# Side-chain replacements in a nanobody designed against CutA

The nanobody covered a mixed surface of the bacterial divalent-cation tolerance protein CutA. The site took in the N terminus, a short stretch rich in charged residues, and a helix near the C terminus together with the tail that follows it. All structures and binding outcomes described here came from computational prediction, and none was measured in an experiment.

Target sequence: MKFLFVYVTCKDRAEALNVGRAVVEARLAACANIIDGMDSIYWWQGELQVEKEAILIMKSRRDLFAELTAKVKSVHSYQVPCVVALPIEAGNEDYLNWLMAETKAIDMTK

Starting nanobody: QVQLQESGGGLVQAGGSLRLSCAASGSTGNFDWMGWYRQAPGKQREFVAISDDDDSYYAGSVKGRFTISRDNAKNTVYLQMNSLEPEDTAVYYCNVGLDEESYWGQGTQVTVSA

Structure prediction before any mutation:
Amino acid sequence: MKFLFVYVTCKDRAEALNVGRAVVEARLAACANIIDGMDSIYWWQGELQVEKEAILIMKSRRDLFAELTAKVKSVHSYQVPCVVALPIEAGNEDYLNWLMAETKAIDMTK
Amino acid sequence: QVQLQESGGGLVQAGGSLRLSCAASGSTGNFDWMGWYRQAPGKQREFVAISDDDDSYYAGSVKGRFTISRDNAKNTVYLQMNSLEPEDTAVYYCNVGLDEESYWGQGTQVTVSA
């Protein structure tokens, strides 16, 4: 099983909480961590932007990532939200067991 | 394409043992992971155990009683279930992953009588 550290940026803390709650309630991630107070710098339509954003971090599984991304997009205010993931190369066994137990099984229709 | 055949379910008394098998066909290589879920009547399907190349993961309710193993030459995963309890009564489903897709077996019934 490949586990994922999922990184999402949100317009503010309230959105990060709302998105994280929706994903965790759907069992698409085992947990969500919200960090407020990020400064973001990026180009948009030829102008350099400096904005306040919030960070949403979730721990999940690779086989859930497509559905997790769809859930984030369904509740996120951005048309093109940042939803990216890093592989979790190592974790303590009890935590990864808990991650498996708290996330849903993929339902494959045949 | 990928087809899964579970076997080894049945009726057993509390304290007994069963060994489940799931043979996978229709793939050209090893699965990324192979595992087991179970579903009791009126409950949601829950994680039991999963094996990848290097590690095994277990639900807390079965850790120490159940052992997962794989035979990659046969594309087969096994679940050795010891010290069975009535609460282990469920349909057990094989679940395997390959190339970001996952596949389910039809399920095998395990019934543990008091």
């Amino acid at each position: 099983m490949k586990f994922l550290f999922v990184y999402v940026t949100c317009k503010d803390r309230a959105e990060a909480l709302n998105v994280g709650r929706a994903v965790v309630e759907a069992r698409l991630a085992a947990c969500a961590n919200i960090i407020d107070g990020m400064d973001s710098i990026y180009w948009w339509q030829g102008e350099l932007q400096v904005e306040k954003e919030a960070i949403l971090i979730m721990k999940s599984r690779r086989d859930l990532f497509a559905e997790l991304t769809a859930k984030v997009k369904s509740v996120h205010s951005y048309q093109v939200p940042c939803v990216v993931a890093l592989p979790i190369e190592a974790g303590n066994e009890d935590y990864l067991n808990w991650l498996m137990a708290e996330t849903k099984a993929i339902d494959m229709t045949k | 394409q990928v087809q899964l055949q579970e076997s080894g379910g049945g009726l057993v008394q509390a304290g007994g043992s069963l060994r489940l098998s799931c043979a996978a066909s229709g793939s050209t290589g090893n699965f990324d992971w192979m595992g087991w879920y179970r579903q009791a009547p009126g409950k949601q399907r829950e994680f039991v155990a999963i094996s990848d190349d290097d590690d095994s993961y277990y639900a807390g309710s079965v850790k120490g009683r159940f052992t997962i193993s794989r035979d990659n030459a046969k594309n087969t995963v096994y679940l050795q279930m010891n010290s069975l309890e009535p609460e282990d009564t469920a349909v057990y489903y094989c679940n395997v992953g390959l190339d970001e897709e996952s596949y389910w077996g039809q399920g095998t019934q395990v019934t543990v009588s008091a």

Residues are numbered sequentially along each chain, without an antibody numbering scheme. In the starting model, the binder's Trp33, Ile50 and Asp52 met target Met1, and its Tyr57 lay against target Phe3 and Leu96. Framework residues Tyr37, Phe47 and Trp104 covered the end of the target's helix and its tail. Salt bridges joined binder Lys63 to target Asp94 and binder Glu100 to target Arg62.

Each trial applied one or more replacements to the current lead, initially the starting nanobody, and was compared with it.

## CDR2 and the target's helix

In trial 1, Tyr57Leu/Tyr58Ser gave a predicted loss. In CDR2, Tyr57 had rested on target Phe3 and Leu96, while the backbone of Tyr58 hydrogen-bonded to target Asn97. The variant could not be placed reliably on the target. Leucine may have covered the hydrophobic patch less well than a ring, but the two replacements could not be separated.

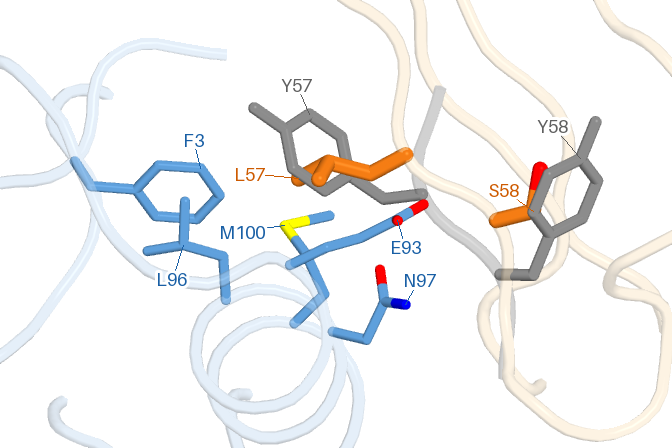
Tyr57Leu/Tyr58Ser near target Phe3, Glu93, Leu96, Asn97 and Met100, with old side chains in gray, new ones in orange and target residues in blue. Dashes in these pictures mark polar contacts in a single prediction; only those that persist from model to model count as bonds in the text.

Trial 2, Tyr57Lys alone, was predicted to bind worse. The binding arrangement again became uncertain, so no new contacts could be assigned. A flexible, charged side chain was probably a poor substitute for an aromatic ring against target Phe3 and Leu96.

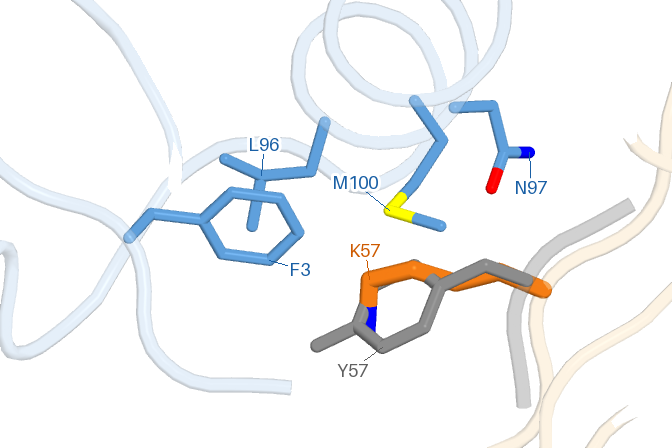
Tyr57Lys with target Phe3, Leu96, Asn97 and Met100.

Ser56Thr, in trial 3, left the ranking essentially unchanged. This CDR2 serine had only grazed target Glu93 and Asn97, and threonine grazed Glu93. Framework Arg45 picked up a contact with target Ala105, to no evident benefit. The edge of the site appeared to tolerate either small hydroxyl-bearing residue.

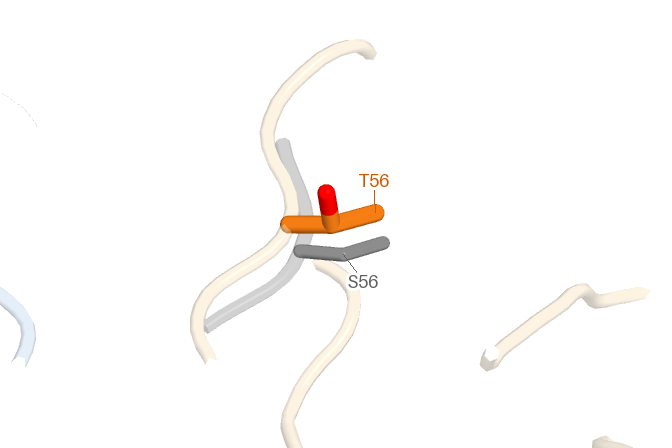
Ser56Thr, with no target residue close enough to be drawn.

Trial 4 combined Ser56Thr/Tyr103Met and was computed to be neutral. Thr56 again brushed target Glu93, and CDR3 position 103 had only a marginal contact with target Lys110, whether it held tyrosine or methionine. That ring evidently contributed little, and the starting design remained the current lead.

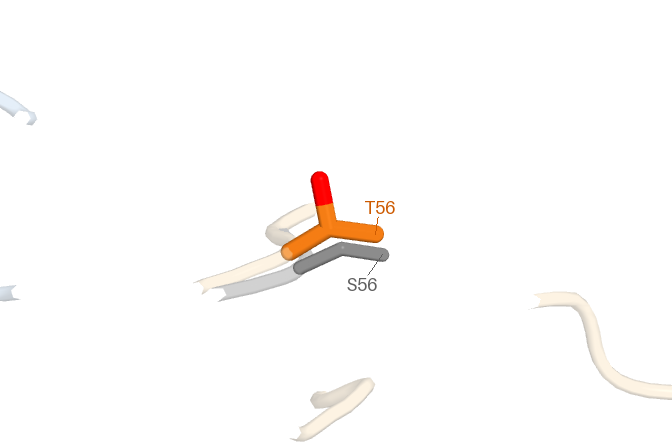
The Ser56Thr replacement of this pair, with no target residue near enough to show.

## The loops around Met1, Arg62 and Asp63

For Asp32Gln in trial 5, predicted binding stayed about level. The CDR1 aspartate had made no consistent contact, whereas the longer, neutral glutamine reached target Lys2. Binder Asp52 also settled against target Met1. These added contacts did not translate into an advantage, and the replacement was not kept.

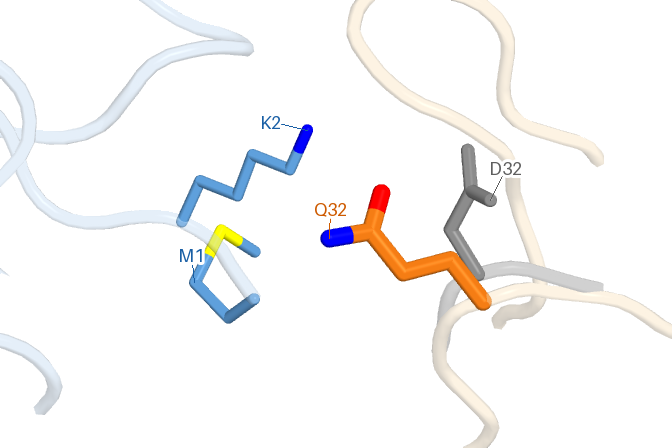
Asp32Gln beside target Met1 and Lys2.

Trial 6, Ser56Phe/Ser102Leu, produced a large predicted loss. Both serines had been in light contact, Ser56 with target Glu93 and Asn97, and Ser102 in CDR3 with target Ile106. With the replacements, the model found no dependable placement for the binder. Either bulky hydrophobic side chain might have crowded a spot suited to a small polar one.

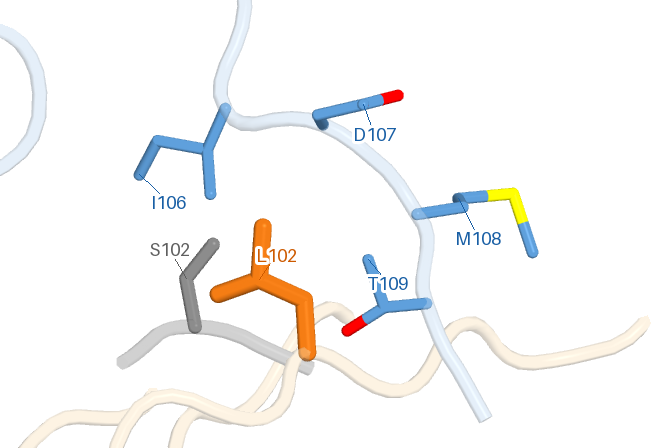
Ser102Leu with target Ile106, Asp107, Met108 and Thr109.

Asp52Gly/Gly97Tyr ranked higher in trial 7 and became the current lead. In CDR2, Asp52 had hydrogen-bonded to the backbone of target Met1, which glycine only skimmed. In CDR3, Gly97 had lacked a stable contact, and tyrosine now lay against target Asp63. Met1 exchanged its contact with binder Ile50 for one with Tyr57, and binder Ser102 closed onto target Ile106.

The new ring may have filled empty space while glycine let the residues around Met1 rearrange. Neither replacement was tested alone, so the credit belonged to the pair.

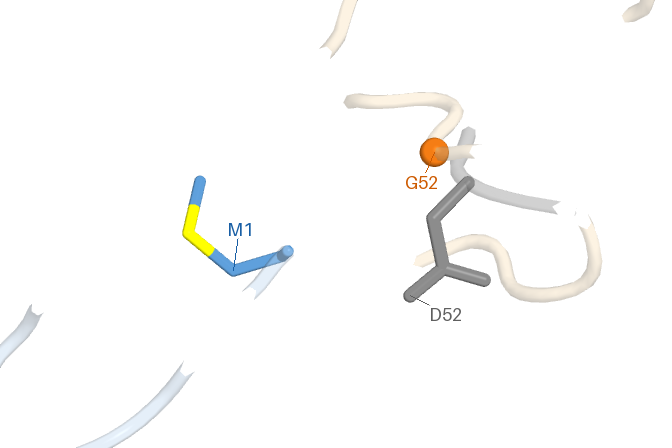
Asp52Gly next to target Met1.

Trial 8, Gly29Ser, made no appreciable difference to the ranking. Neither residue at this CDR1 position engaged the target consistently, which probably explained the indifference. Glycine was retained.

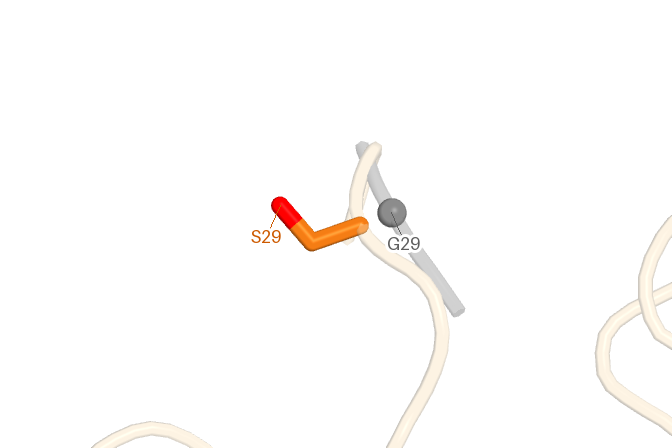
Gly29Ser, with no target residue within drawing range.

A predicted gain came from Asp32Glu/Glu100Asp in trial 9, and both replacements were carried forward. Binder Glu100 had already lost its original salt bridge to target Arg62 in the current lead, and Asp100 likewise had no regular partner. Glu32, however, formed a salt bridge with Arg62, where the shorter aspartate had made no lasting contact. Neighboring Trp33 gained packing and a hydrogen bond with target Asp63, and binder Ile50 returned to Met1.

Glutamate has the reach of the glutamine in trial 5 and the charge of the original aspartate, so both properties may have been needed. The backgrounds differed, however, and a contribution from Glu100Asp could not be excluded.

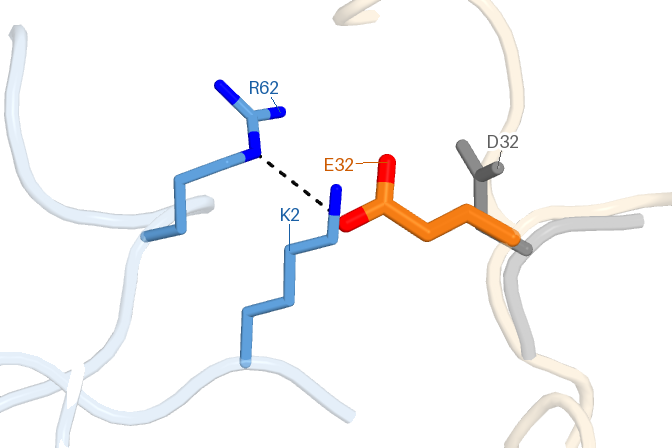
Asp32Glu with target Lys2 and Arg62.

## The Phe3 patch and the C-terminal tail

Trial 10 applied Tyr57Lys to this lead and was predicted to diminish binding sharply. Tyr57 had spanned target Met1, Phe3 and Leu96. Lysine still lay along Phe3 and Leu96 and reached Asn97, but it no longer met Met1. As in trial 2, the likely cost was trading a broad ring for a narrow, charged chain on a hydrophobic surface.

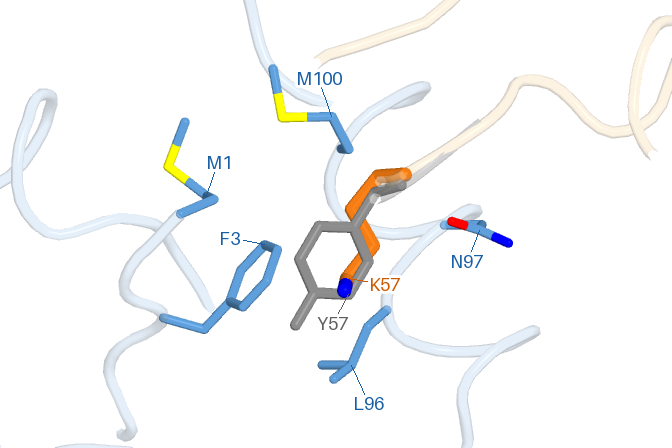
Tyr57Lys among target Met1, Phe3, Leu96, Asn97 and Met100.

With Tyr58Asn/Ser102Arg, trial 11 ranked much lower. Binder Tyr58 had supplied a backbone hydrogen bond to target Asn97, and Ser102 had sat against target Ile106. The variant's position on the target was too uncertain to interpret. Asparagine could in principle make the same backbone bond, so the cause may have been a lost structural role of the ring, the bulk and charge of arginine, or both.

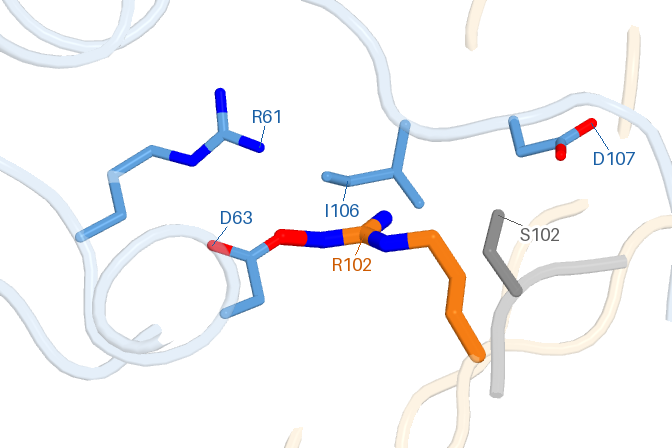
Ser102Arg near target Arg61, Asp63, Ile106 and Asp107.

In trial 12, Tyr57Trp/Asp100Trp was computed to be strongly unfavorable. It altered the ring that covered target Met1, Phe3 and Leu96, along with a CDR3 residue that had no persistent contact. No trustworthy complex emerged. The larger indole may have fitted the patch poorly, although tryptophan at position 100 could also have disturbed CDR3.

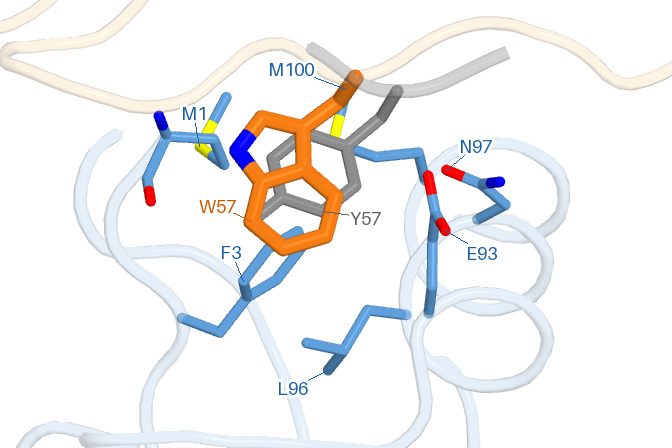
Tyr57Trp with target Met1, Phe3, Glu93, Leu96, Asn97 and Met100.

Tyr57Gly/Tyr97Gly, trial 13, was predicted to bind far worse. Gly57 gave up target Met1, Phe3 and Leu96 and only brushed Asn97, while binder Gly97 lost the contact with target Asp63. Binder Trp33 also left Asp63, and Ile50 left target Met100. New framework contacts, from Tyr37 to target Arg61, Arg45 to Ala105 and Tyr93 to Met108, did not compensate. Removing both rings probably left the loops too little surface to hold against the target.

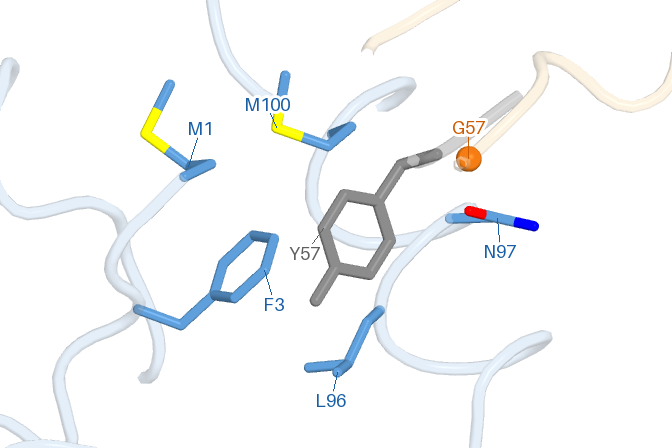
Tyr57Gly with target Met1, Phe3, Leu96, Asn97 and Met100.

Trial 14, Asp55Gln/Tyr57Trp, brought a steep predicted loss. In CDR2, Asp55 had hydrogen-bonded to the backbone of target Met1, and glutamine made no stable contact in its place. Trp57 kept target Phe3 and Leu96 but not Met1. The contacts of binder Trp33 with target Asp63 and of Ile50 with target Met100 also disappeared. Both replaced positions had thus released the N terminus, which may have loosened the surrounding interface.

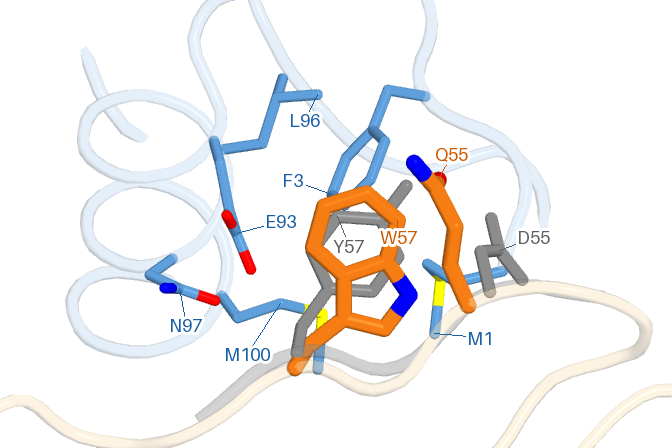
Asp55Gln/Tyr57Trp with target Met1, Phe3, Glu93, Leu96, Asn97 and Met100.

The single replacement Ser102Asp ranked far lower in trial 15. Aspartate still lay against target Ile106, as serine had, but contacts failed elsewhere. Binder Trp33 lost its hydrogen bond to target Asp63, Ile50 lost Met1, and Asp55 lost its bond to the Met1 backbone. A carboxylate beside hydrophobic Ile106 and near target Asp107 may have shifted the whole binder. Together with trials 6 and 11, this suggested that the position suited a small, uncharged side chain.

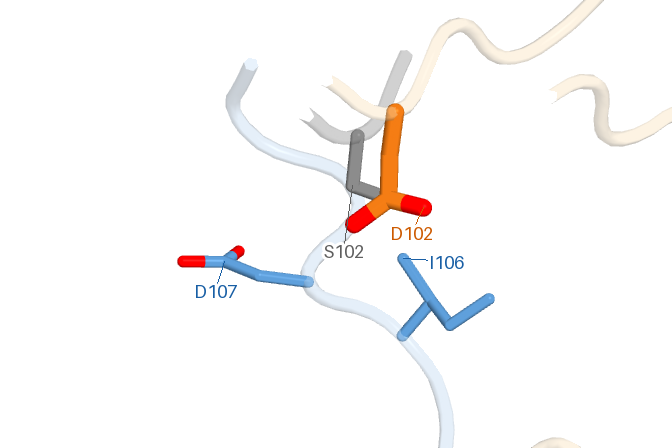
Ser102Asp beside target Ile106 and Asp107.

## The residues flanking the target's N terminus

Trial 16, Trp33Tyr, was predicted to boost binding, and the variant became the current lead. Like tryptophan, tyrosine at this CDR1 position lay against target Met1 and Asp63 and hydrogen-bonded to Asp63. The contacts therefore did not explain the gain. A smaller ring or a better-placed hydrogen-bond donor was a possible reason.

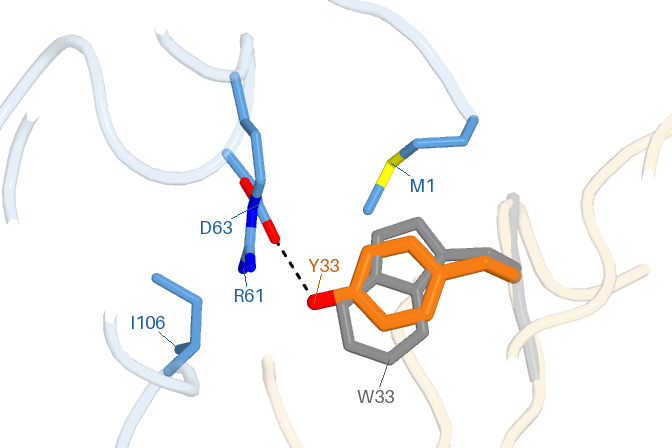
Trp33Tyr with target Met1, Arg61, Asp63 and Ile106.

In trial 17, Asp53Leu/Tyr57Phe was computed to be markedly unfavorable. Asp53 in CDR2 had only just reached target Met1, and leucine had no consistent partner. Phe57 retained the tyrosine's contacts with target Met1, Phe3, Leu96 and Asn97. Such small changes in contact did not account for the loss. The missing hydroxyl or an effect of leucine on the shape of CDR2 could have been responsible.

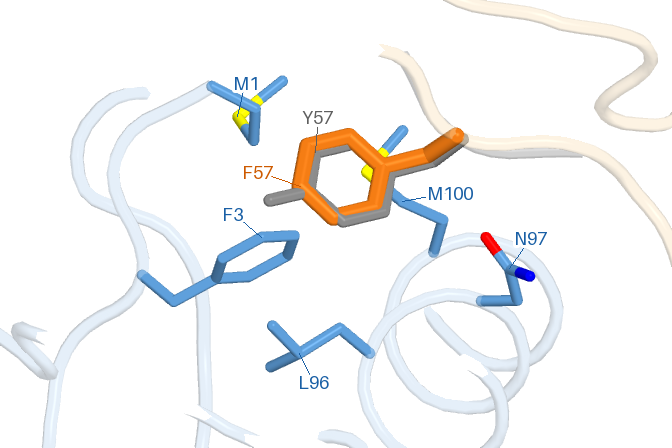
Tyr57Phe with target Met1, Phe3, Leu96, Asn97 and Met100.

## The complete interface

The best design was the lead from trial 16, carrying Asp32Glu/Trp33Tyr/Asp52Gly/Gly97Tyr/Glu100Asp. It ranked far higher than the starting nanobody, and its interface was predicted with confidence.

Final nanobody: QVQLQESGGGLVQAGGSLRLSCAASGSTGNFEYMGWYRQAPGKQREFVAISGDDDSYYAGSVKGRFTISRDNAKNTVYLQMNSLEPEDTAVYYCNVYLDDESYWGQGTQVTVSA

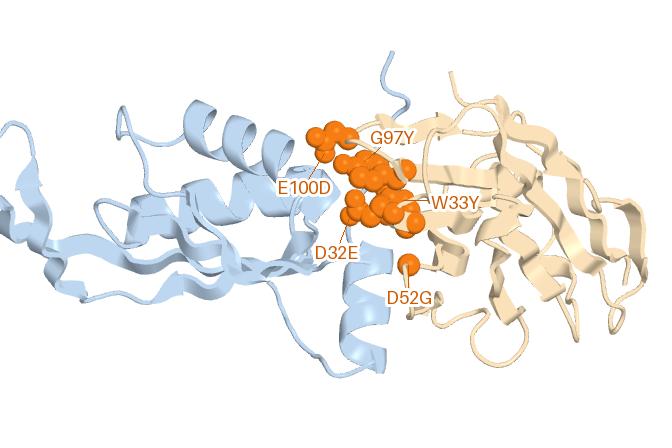
The whole final complex, with the target in pale blue, the binder in pale orange and the side chains that differ from the start as orange spheres.

## What the predictions favored on CutA

The predictions favored tyrosine at binder position 57, covering target Met1, Phe3, Leu96 and Asn97. Every variant that replaced it ranked lower, although only lysine was tested alone. Nearby, Asp55 and the backbone of Tyr58 supplied hydrogen bonds to the Met1 backbone and to Asn97.

Around target Arg62 and Asp63, the preferred design used a long acidic side chain, Glu32, for the salt bridge to Arg62. Tyr33 and Tyr97 lay against Asp63, with Tyr33 also providing a hydrogen bond. Tyr97 had arrived together with Gly52, and Glu32 with Asp100, so only Tyr33 had an isolated predicted benefit.

Along the tail, the predictions favored serine at binder position 102, which hydrogen-bonded to the backbone of target Ile106 and, through its own backbone, to Thr109. Binder Glu101 also bonded to Thr109. Tyr37, Phe47, Ile50 and Trp104 covered the hydrophobic run of target Met100, Ala101, Ala105 and Met108. Binder Arg45 paired with target Asp107, and Lys63 with Glu93 and Asp94. None of these supporting residues was varied.

The changes to avoid, by these predictions, were lysine at position 57 and aspartate at 102. Other replacements of Tyr57, bulky residues at 56 or 102, and replacements of Asp53, Asp55 or Tyr58 appeared only in unfavorable pairs and warranted caution. Modest changes at peripheral positions 29, 56 and 103 were tolerated but offered no predicted gain.